The target is a TraB family protein from the Asgard group: MAAESDRIVFVSVIHTDVESVEEARRVVKEIRPDVVAVELDHDRYNQLMNPPDEGDIVQTGSGDMAQDLMQQLAILEKSLSEITGSDVGDEMIAAIEEGRAVGAKIALVDRPMMATVHAMMQVSVDEIYKLTEMLPDATKDIKGGGASDLLAMLKEDRAVNDLMEQFRSEFPGLANVLIEQRDQYVANALHFILNDVKGRIVAVLGAGHIQGVKAALKQLLQ

The starting design is a 63-residue minibinder: MTVEDLSPAQLFLVLMQVLGVDAEATLRALALSPEEFRRLIREGGEDAVFQRDPSGIRQWRRR

Co-folded model of the target and the binder:
């Protein structure tokens, strides 16, 4: 990537990771960018700023496979957040707060959540079924105290790349929706921002998106 | 511990952490009636535009 992309400073984060919260804040404070771009869409941002009443995970009365899967994932995600002490989105909120403090504009660069949900509804039911059979064991693993080891593994070299390759191999439809389509959307947003402002940009993205977004952006800048 | 040591369940858990999958928000979206779901898709789905909100946050427009 040549001179134009050098204006973007990427912050790779792991959601529910306290160190990622502090790193996002530190980089924004040091760079003092014109724009802080975060991995949120408008609806998700509004939910974080106006959270619904805290309570149990939403429960469905139907046996819809996709709803059952997402319910199990939500329970797992909440359990992890309780163990780590950091909620999903804390790192994005920290980046936004620090960005405003240094006078940066904020850009929400993630694909609209409803577009992602719509695309997920088109994934093969075989992939969804495969996931629903796997998730009860993950809940036991989290309650058994293994969450810190998993998060520590993600901070090692090549771990995220290896994870992403395995995910694409095993769940190609979900990977296309959750990785490729979102990376392209984010890259398009960053490309627009590069053309809209002259200064530097700090982009705070989940670690799984960094390489794909950089690659997609490189293609846009050719 | 390496990625090859992960159980399939552990694999998906760590994917959620590096890809930013918000399961609770997604569940709320899936619990909507079909009519509400179609309305939200039309208003904020693939045709969503980058727009400025009152807090100064930018979303870009699709032509």
């Amino acid at each position: 990537m040549a001179a134009e992309s050098d204006r973007i400073v990427f912050v790779s984060v792991i959601h529910t990771d306290v160190e990622s919260v502090e790193e996002a804040r530190r980089v924004v404070k040091e760079i003092r960018p014109d724009v802080v771009a975060v991995e949120l869409d408008h609806d998700r941002y509004n939910q974080l700023m106006n959270p619904p009443d805290e309570g149990d995970i939403v429960q469905t009365g139907s046996g819809d496979m996709a709803q059952d899967l997402m319910q199990q994932l939500a329970i797992l995600e909440k359990s992890l957040s309780e163990i780590t002490g950091s909620d999903v989105g804390d790192e994005m909120i920290a980046a936004i707060e620090e960005g405003r403090a240094v006078g940066a504009k904020i850009a929400l660069v993630d694909r609209p959540m409803m577009a992602t949900v719509h695309a997920m509804m088109q994934v093969s039911v075989d992939e969804i079924y495969k996931l629903t059979e796997m998730l009860p064991d993950a809940t036991k693993d989290i309650k058994g105290g293994g969450a810190s080891d998993l998060l520590a593994m993600l901070k090692e070299d090549r771990a995220v790349n290896d994870l992403m390759e395995q995910f694409r191999s095993e769940f190609p439809g979900l990977a296309n929706v959750l990785i490729e389509q979102r990376d392209q959307y984010v890259a398009n947003a960053l490309h627009f921002i590069l053309n809209d402002v002259k200064g530097r940009i700090v982009a705070v993205l989940g670690a799984g998106h960094i390489q794909g977004v950089k690659a997609a952006l490189k293609q846009l800048l050719q | 511990m390496t990625v090859e040591d992960l159980s399939p369940a552990q694999l998906f858990l760590v994917l959620m952490q590096v890809l930013g999958v918000d399961a609770e928000a997604t569940l709320r979206a899936l619990a909507l009636s079909p009519e509400e779901f179609r309305r939200l898709i039309r208003e904020g789905g693939e045709d969503a535009v980058f727009q400025r909100d009152p807090s100064g946050i930018r979303q870009w427009r699709r032509r």

The target site combines hydrophobic helical surfaces, including Leu154, Leu163, Phe167 and Phe192, with a strand from Lys105 to Leu108 and scattered charged residues. All structures and outcomes here are computed, and none has been checked by experiment.

## Trial 1

The starting design, our first baseline, has no reliable pose, so its Trp60 has no assignable contacts. What does Trp60→Tyr do?

Prediction: The ranking is about the same, and Trp60 stays. Tyr60 is modelled against target Ala107, Phe192 and Ile193, hydrogen-bonding to Asp196, but these contacts bring no clear gain.

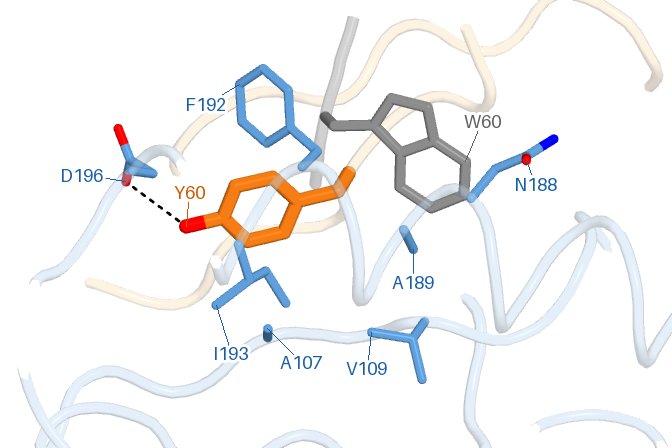
Trp60→Tyr, with the old side chain gray, the new one orange, and target residues including Phe192 and Asp196 blue. These views use one predicted model apiece and draw its polar contacts as dashes; some don't hold up in repeat predictions, and the text doesn't count them.

## Trial 2

Leu40, in the binder's third helix, likewise has no dependable contacts. How does Leu40→Pro fare?

Prediction: Predicted affinity is essentially unchanged, and the mutation is dropped. Proline tends to disrupt helices, but with the pose still unresolved there may be little to lose.

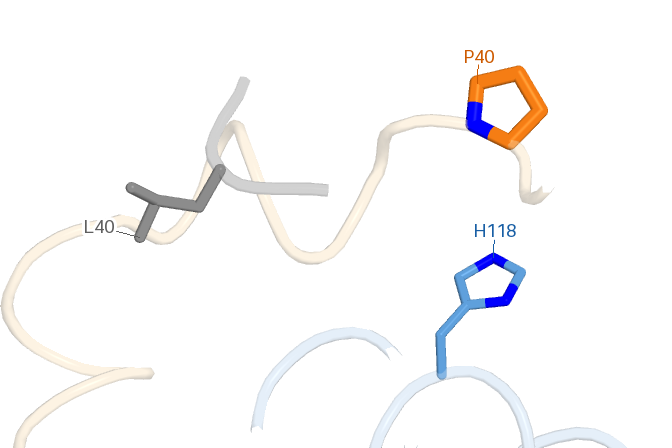
Leu40→Pro near target His118, with the old binder overlaid on the new pose.

## Trial 3

What about Leu40→Arg, from the same uncertain start?

Prediction: It ranks better and becomes the baseline. Arg40 rests against target Met114. Arginine may suit this spot because its long stem can pack while its charged tip stays solvated.

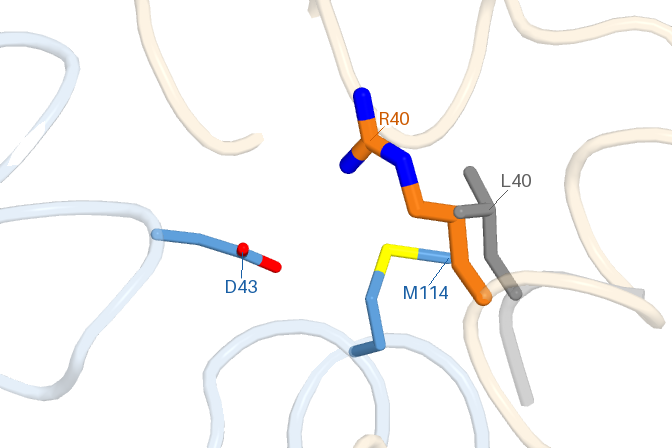
Leu40→Arg beside target Asp43 and Met114.

## Trial 4

Val18, in the binder's first helix, touches target Leu154 and Leu163, and both packs against and forms backbone hydrogen bonds with Ala207 and Gly208. What follows from Val18→Leu?

Prediction: The predicted effect is neutral, so Val18 remains. Leucine keeps the backbone bonds and both leucine contacts, trading packing at Ala207 and Gly208 for target Val160. Either aliphatic residue seems to fit.

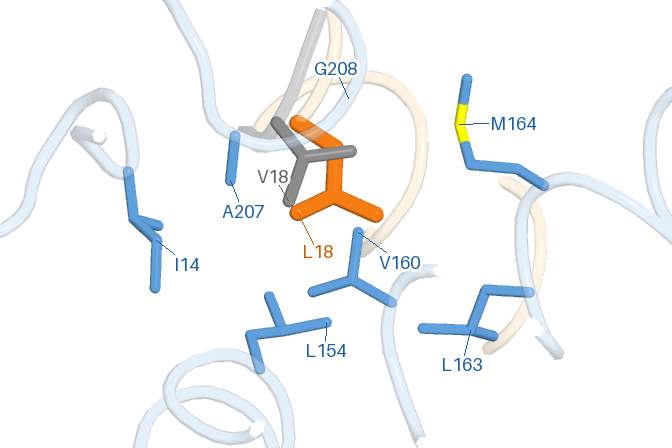
Val18→Leu among target Leu154, Val160 and Leu163.

## Trial 5

Arg58, on the binder's second strand, forms a salt bridge with target Asp196. How does Arg58→Tyr compare?

Prediction: Predicted affinity increases greatly, and Tyr58 is carried forward. It packs against target Lys105, Ala107, Phe192 and Ile193, hydrogen-bonds to Asp196, and pairs its backbone with Ile106 and Leu108. Binder Arg52 and Gln59 also gain contacts. The ring probably covers the hydrophobic patch and steadies the strand pairing, while its hydroxyl still satisfies the aspartate.

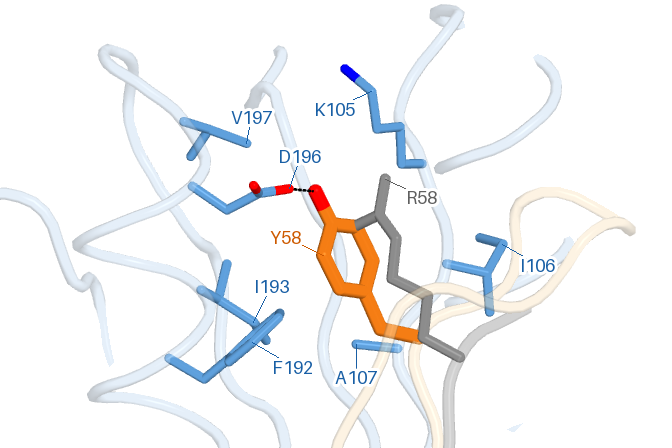
Arg58→Tyr with target Ala107, Phe192, Ile193 and Asp196.

## Trial 6

Binder loop residue Asp22 touches target Val88 and forms a salt bridge with Arg44, close to the like-charged Glu77. What does Asp22→Glu change?

Prediction: The variant ranks worse and is set aside. Glu22 still touches Arg44 but loses the salt bridge and the Val88 contact, while packing shifts elsewhere. The extra methylene probably misplaces the carboxylate.

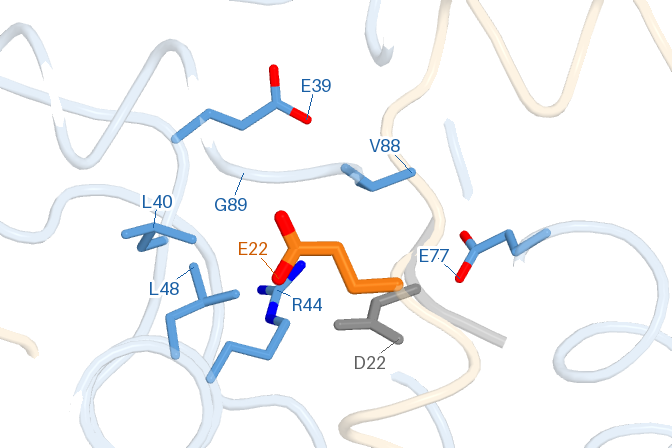
Asp22→Glu near target Arg44, Glu77 and Val88.

## Trial 7

Ala9, in the binder's first helix, sits against target Met134 and Ala138. What is the effect of Ala9→Phe?

Prediction: The predicted effect is negative, and Ala9 stays. The ring keeps Ala138 and reaches target Leu76, Asp141 and Ile142, but leaves Met134. Binder Phe12 loses target Phe167, and binder Asp22 loses its salt bridge, suggesting that the added bulk shifts the binder.

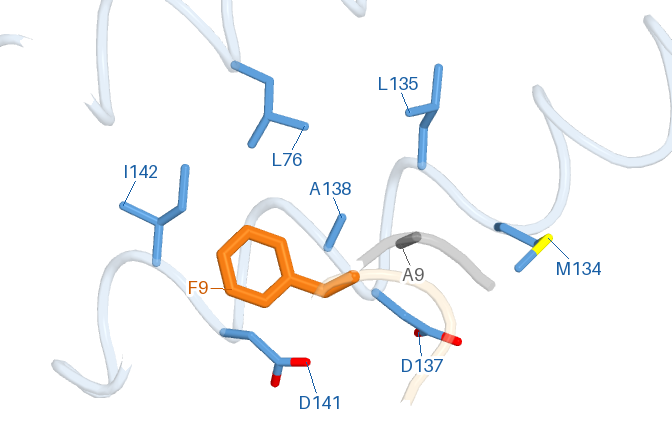
Ala9→Phe among target Leu76, Met134, Ala138 and Ile142.

## Trial 8

With Tyr58 present, binder Val18 still contacts target Leu154, Leu163, Ala207 and Gly208. How does Val18→Leu rank in this setting?

Prediction: It comes out about level, leaving the baseline in place. Leucine again reaches target Val160 and preserves the backbone bonds, which may matter more than the exact side-chain shape.

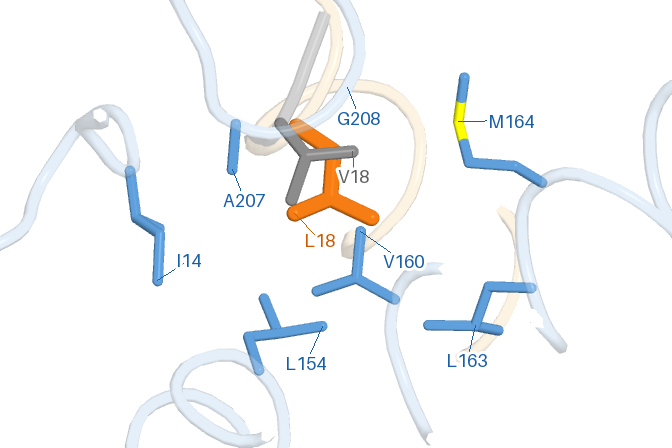
Val18→Leu with target Val160, Ala207 and Gly208.

## Trial 9

Ser7, in a binder loop, only grazes target Asp141. What happens with Ser7→Lys?

Prediction: Predicted affinity holds steady, and Ser7 is retained. Lys7 forms a salt bridge with Asp141, while one between binder Arg40 and target Asp43 disappears. The two changes may cancel.

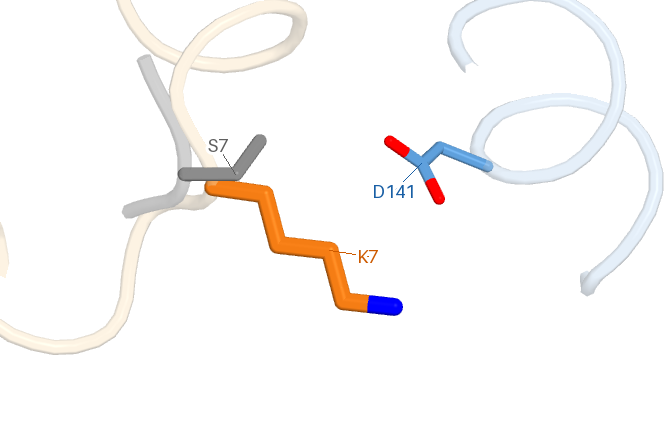
Ser7→Lys beside target Asp141.

## Trial 10

Leu15, in the binder's first helix, lies against target Leu163 and Phe167. How does Leu15→Ser fare?

Prediction: The predicted effect is positive, and Ser15 joins the baseline. Serine keeps only the Phe167 contact, but binder Leu11 and Met16 now reach that ring, and Met16 also meets target Leu178. Although some other contacts are lost, the smaller residue may let the helix settle more snugly.

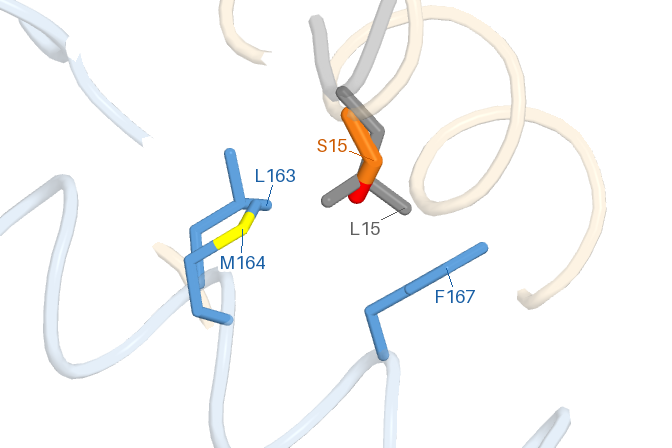
Leu15→Ser against target Leu163, Met164 and Phe167.

## Trial 11

Binder Tyr58 contacts target Lys105, Ala107, Phe192 and Ile193 and hydrogen-bonds to Asp196. What does Tyr58→Ile do?

Prediction: Predicted affinity decreases, so Tyr58 stays. Isoleucine preserves the strand pairing and touches Ala107 and Phe192, but gives up Lys105, Ile193 and Asp196. A new salt bridge from binder Arg52 to Asp196 apparently cannot replace tyrosine's reach and hydroxyl.

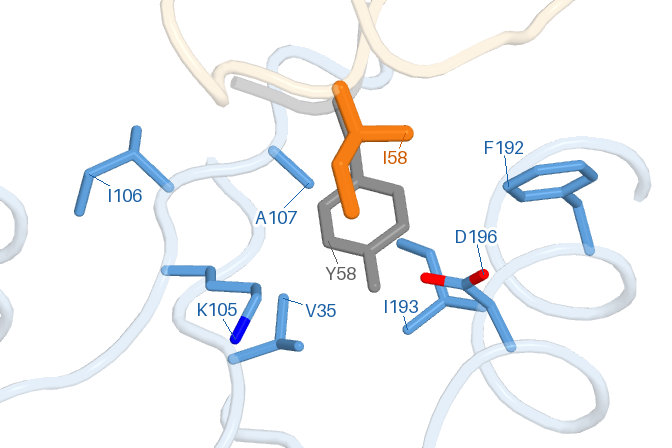
Tyr58→Ile with target Lys105, Phe192, Ile193 and Asp196.

## Trial 12

Phe50, on the binder's first strand, nestles among target Val109, Ala189, Phe192 and Ile193. Does Phe50→Tyr alter the ranking?

Prediction: It ranks about the same and is not adopted. Tyrosine keeps those contacts and hydrogen-bonds to the backbone of target Leu108. That bond may only repay the cost of taking a hydroxyl out of water.

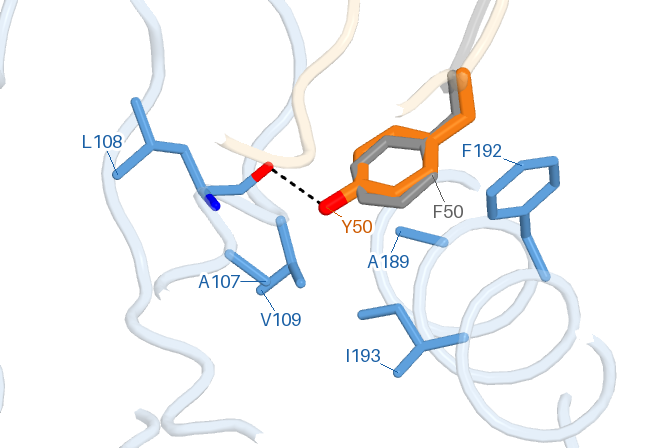
Phe50→Tyr among target Leu108, Val109 and Phe192.

## Trial 13

Trp60, on the binder's second strand, now touches target Pro112, Tyr185, Asn188 and Ala189 and hydrogen-bonds to the Val109 backbone. What does Trp60→Tyr do here?

Prediction: The predicted effect is neutral, and Trp60 remains. Tyrosine packs against target Asp110, Pro112 and Tyr185, hydrogen-bonding to Asn188 and the Tyr185 backbone. The two polar aromatics seem to offer comparable fits.

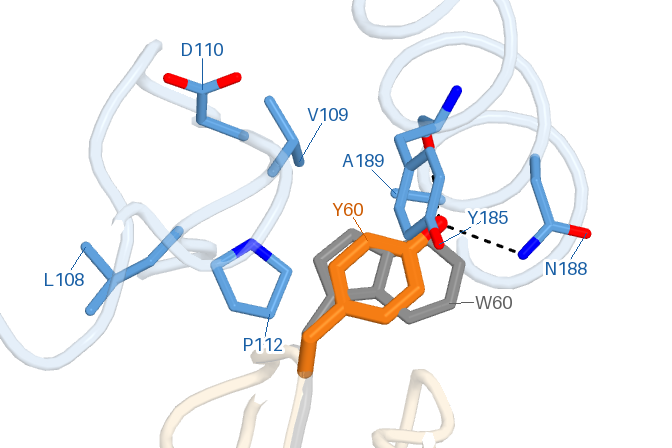
Trp60→Tyr near target Pro112, Tyr185 and Asn188.

## Trial 14

Arg28, in the binder's second helix, leans on target Pro52. How does Arg28→Lys compare?

Prediction: Lysine ranks worse, so Arg28 is kept. Lys28 holds Pro52 and adds target Gln47, which does not explain the drop. Among the shifts elsewhere, binder Gln17 loses packing with target His15 and a hydrogen bond to Glu77, a possible contributor.

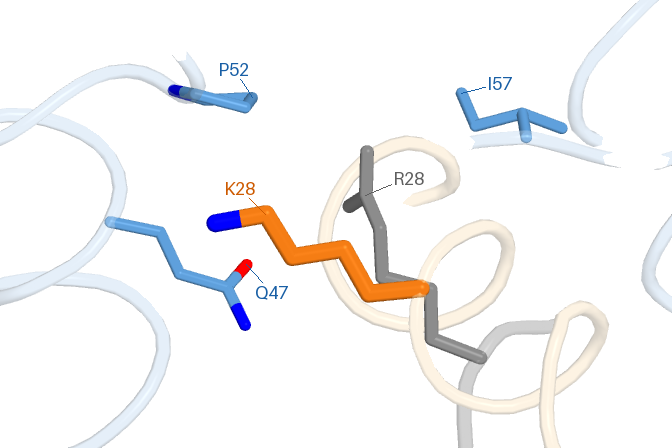
Arg28→Lys beside target Gln47, Pro52 and Ile57.

## Trial 15

Glu4, in the binder's opening loop, makes only glancing contact with target Gln166. What follows from Glu4→Tyr?

Prediction: Predicted affinity hardly moves, and the baseline stands. Tyr4 lies against target Asp162 and Gln166 and hydrogen-bonds to Asp162. Contacts from a potentially flexible terminus may be worth little.

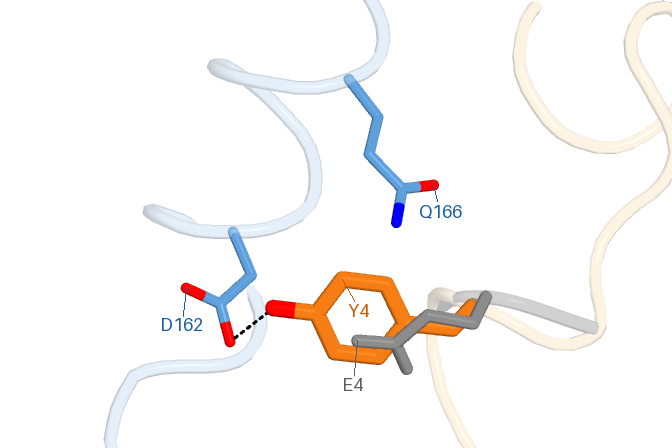
Glu4→Tyr with target Asp162 and Gln166.

## What the predictions favor

The best design carries Leu15→Ser + Leu40→Arg + Arg58→Tyr, ranks far better than the start, and has a confidently modelled interface: MTVEDLSPAQLFLVSMQVLGVDAEATLRALALSPEEFRRRIREGGEDAVFQRDPSGIYQWRRR

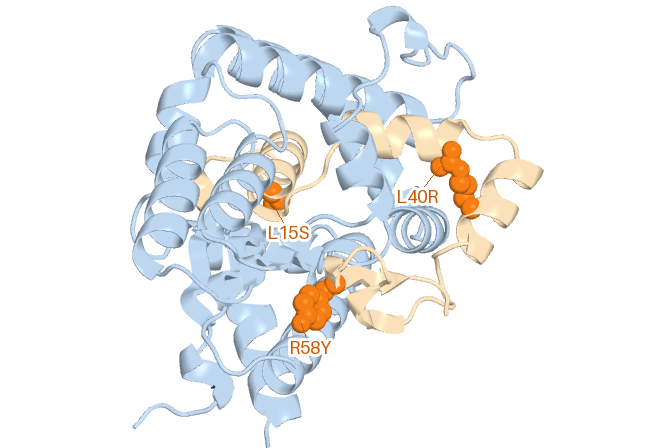
The final complex, with the target pale blue, the binder pale orange, and the mutated side chains as orange spheres.

The predictions most clearly favor tyrosine at binder position 58, on a strand paired with the target's, where it covers target Phe192 and Ile193 and bonds to Asp196. Aromatics at binder positions 50 (phenylalanine or tyrosine) and 60 (tryptophan or tyrosine) extend this patch.

The binder's first helix supplies another hydrophobic face through Leu11, Phe12, Leu13, Val14, Met16 and Leu19. Within it, the predictions favor small residues at 9 and 15 and accept valine or leucine at 18. Elsewhere on the binder, they prefer arginine at 28 and 40 and aspartate at 22.

They argue against bulk at 9, arginine or isoleucine at 58, and assuming that same-charge swaps at 22 and 28 are harmless. Extra polar contacts at 4, 7 and 50 bring no clear increase in predicted affinity.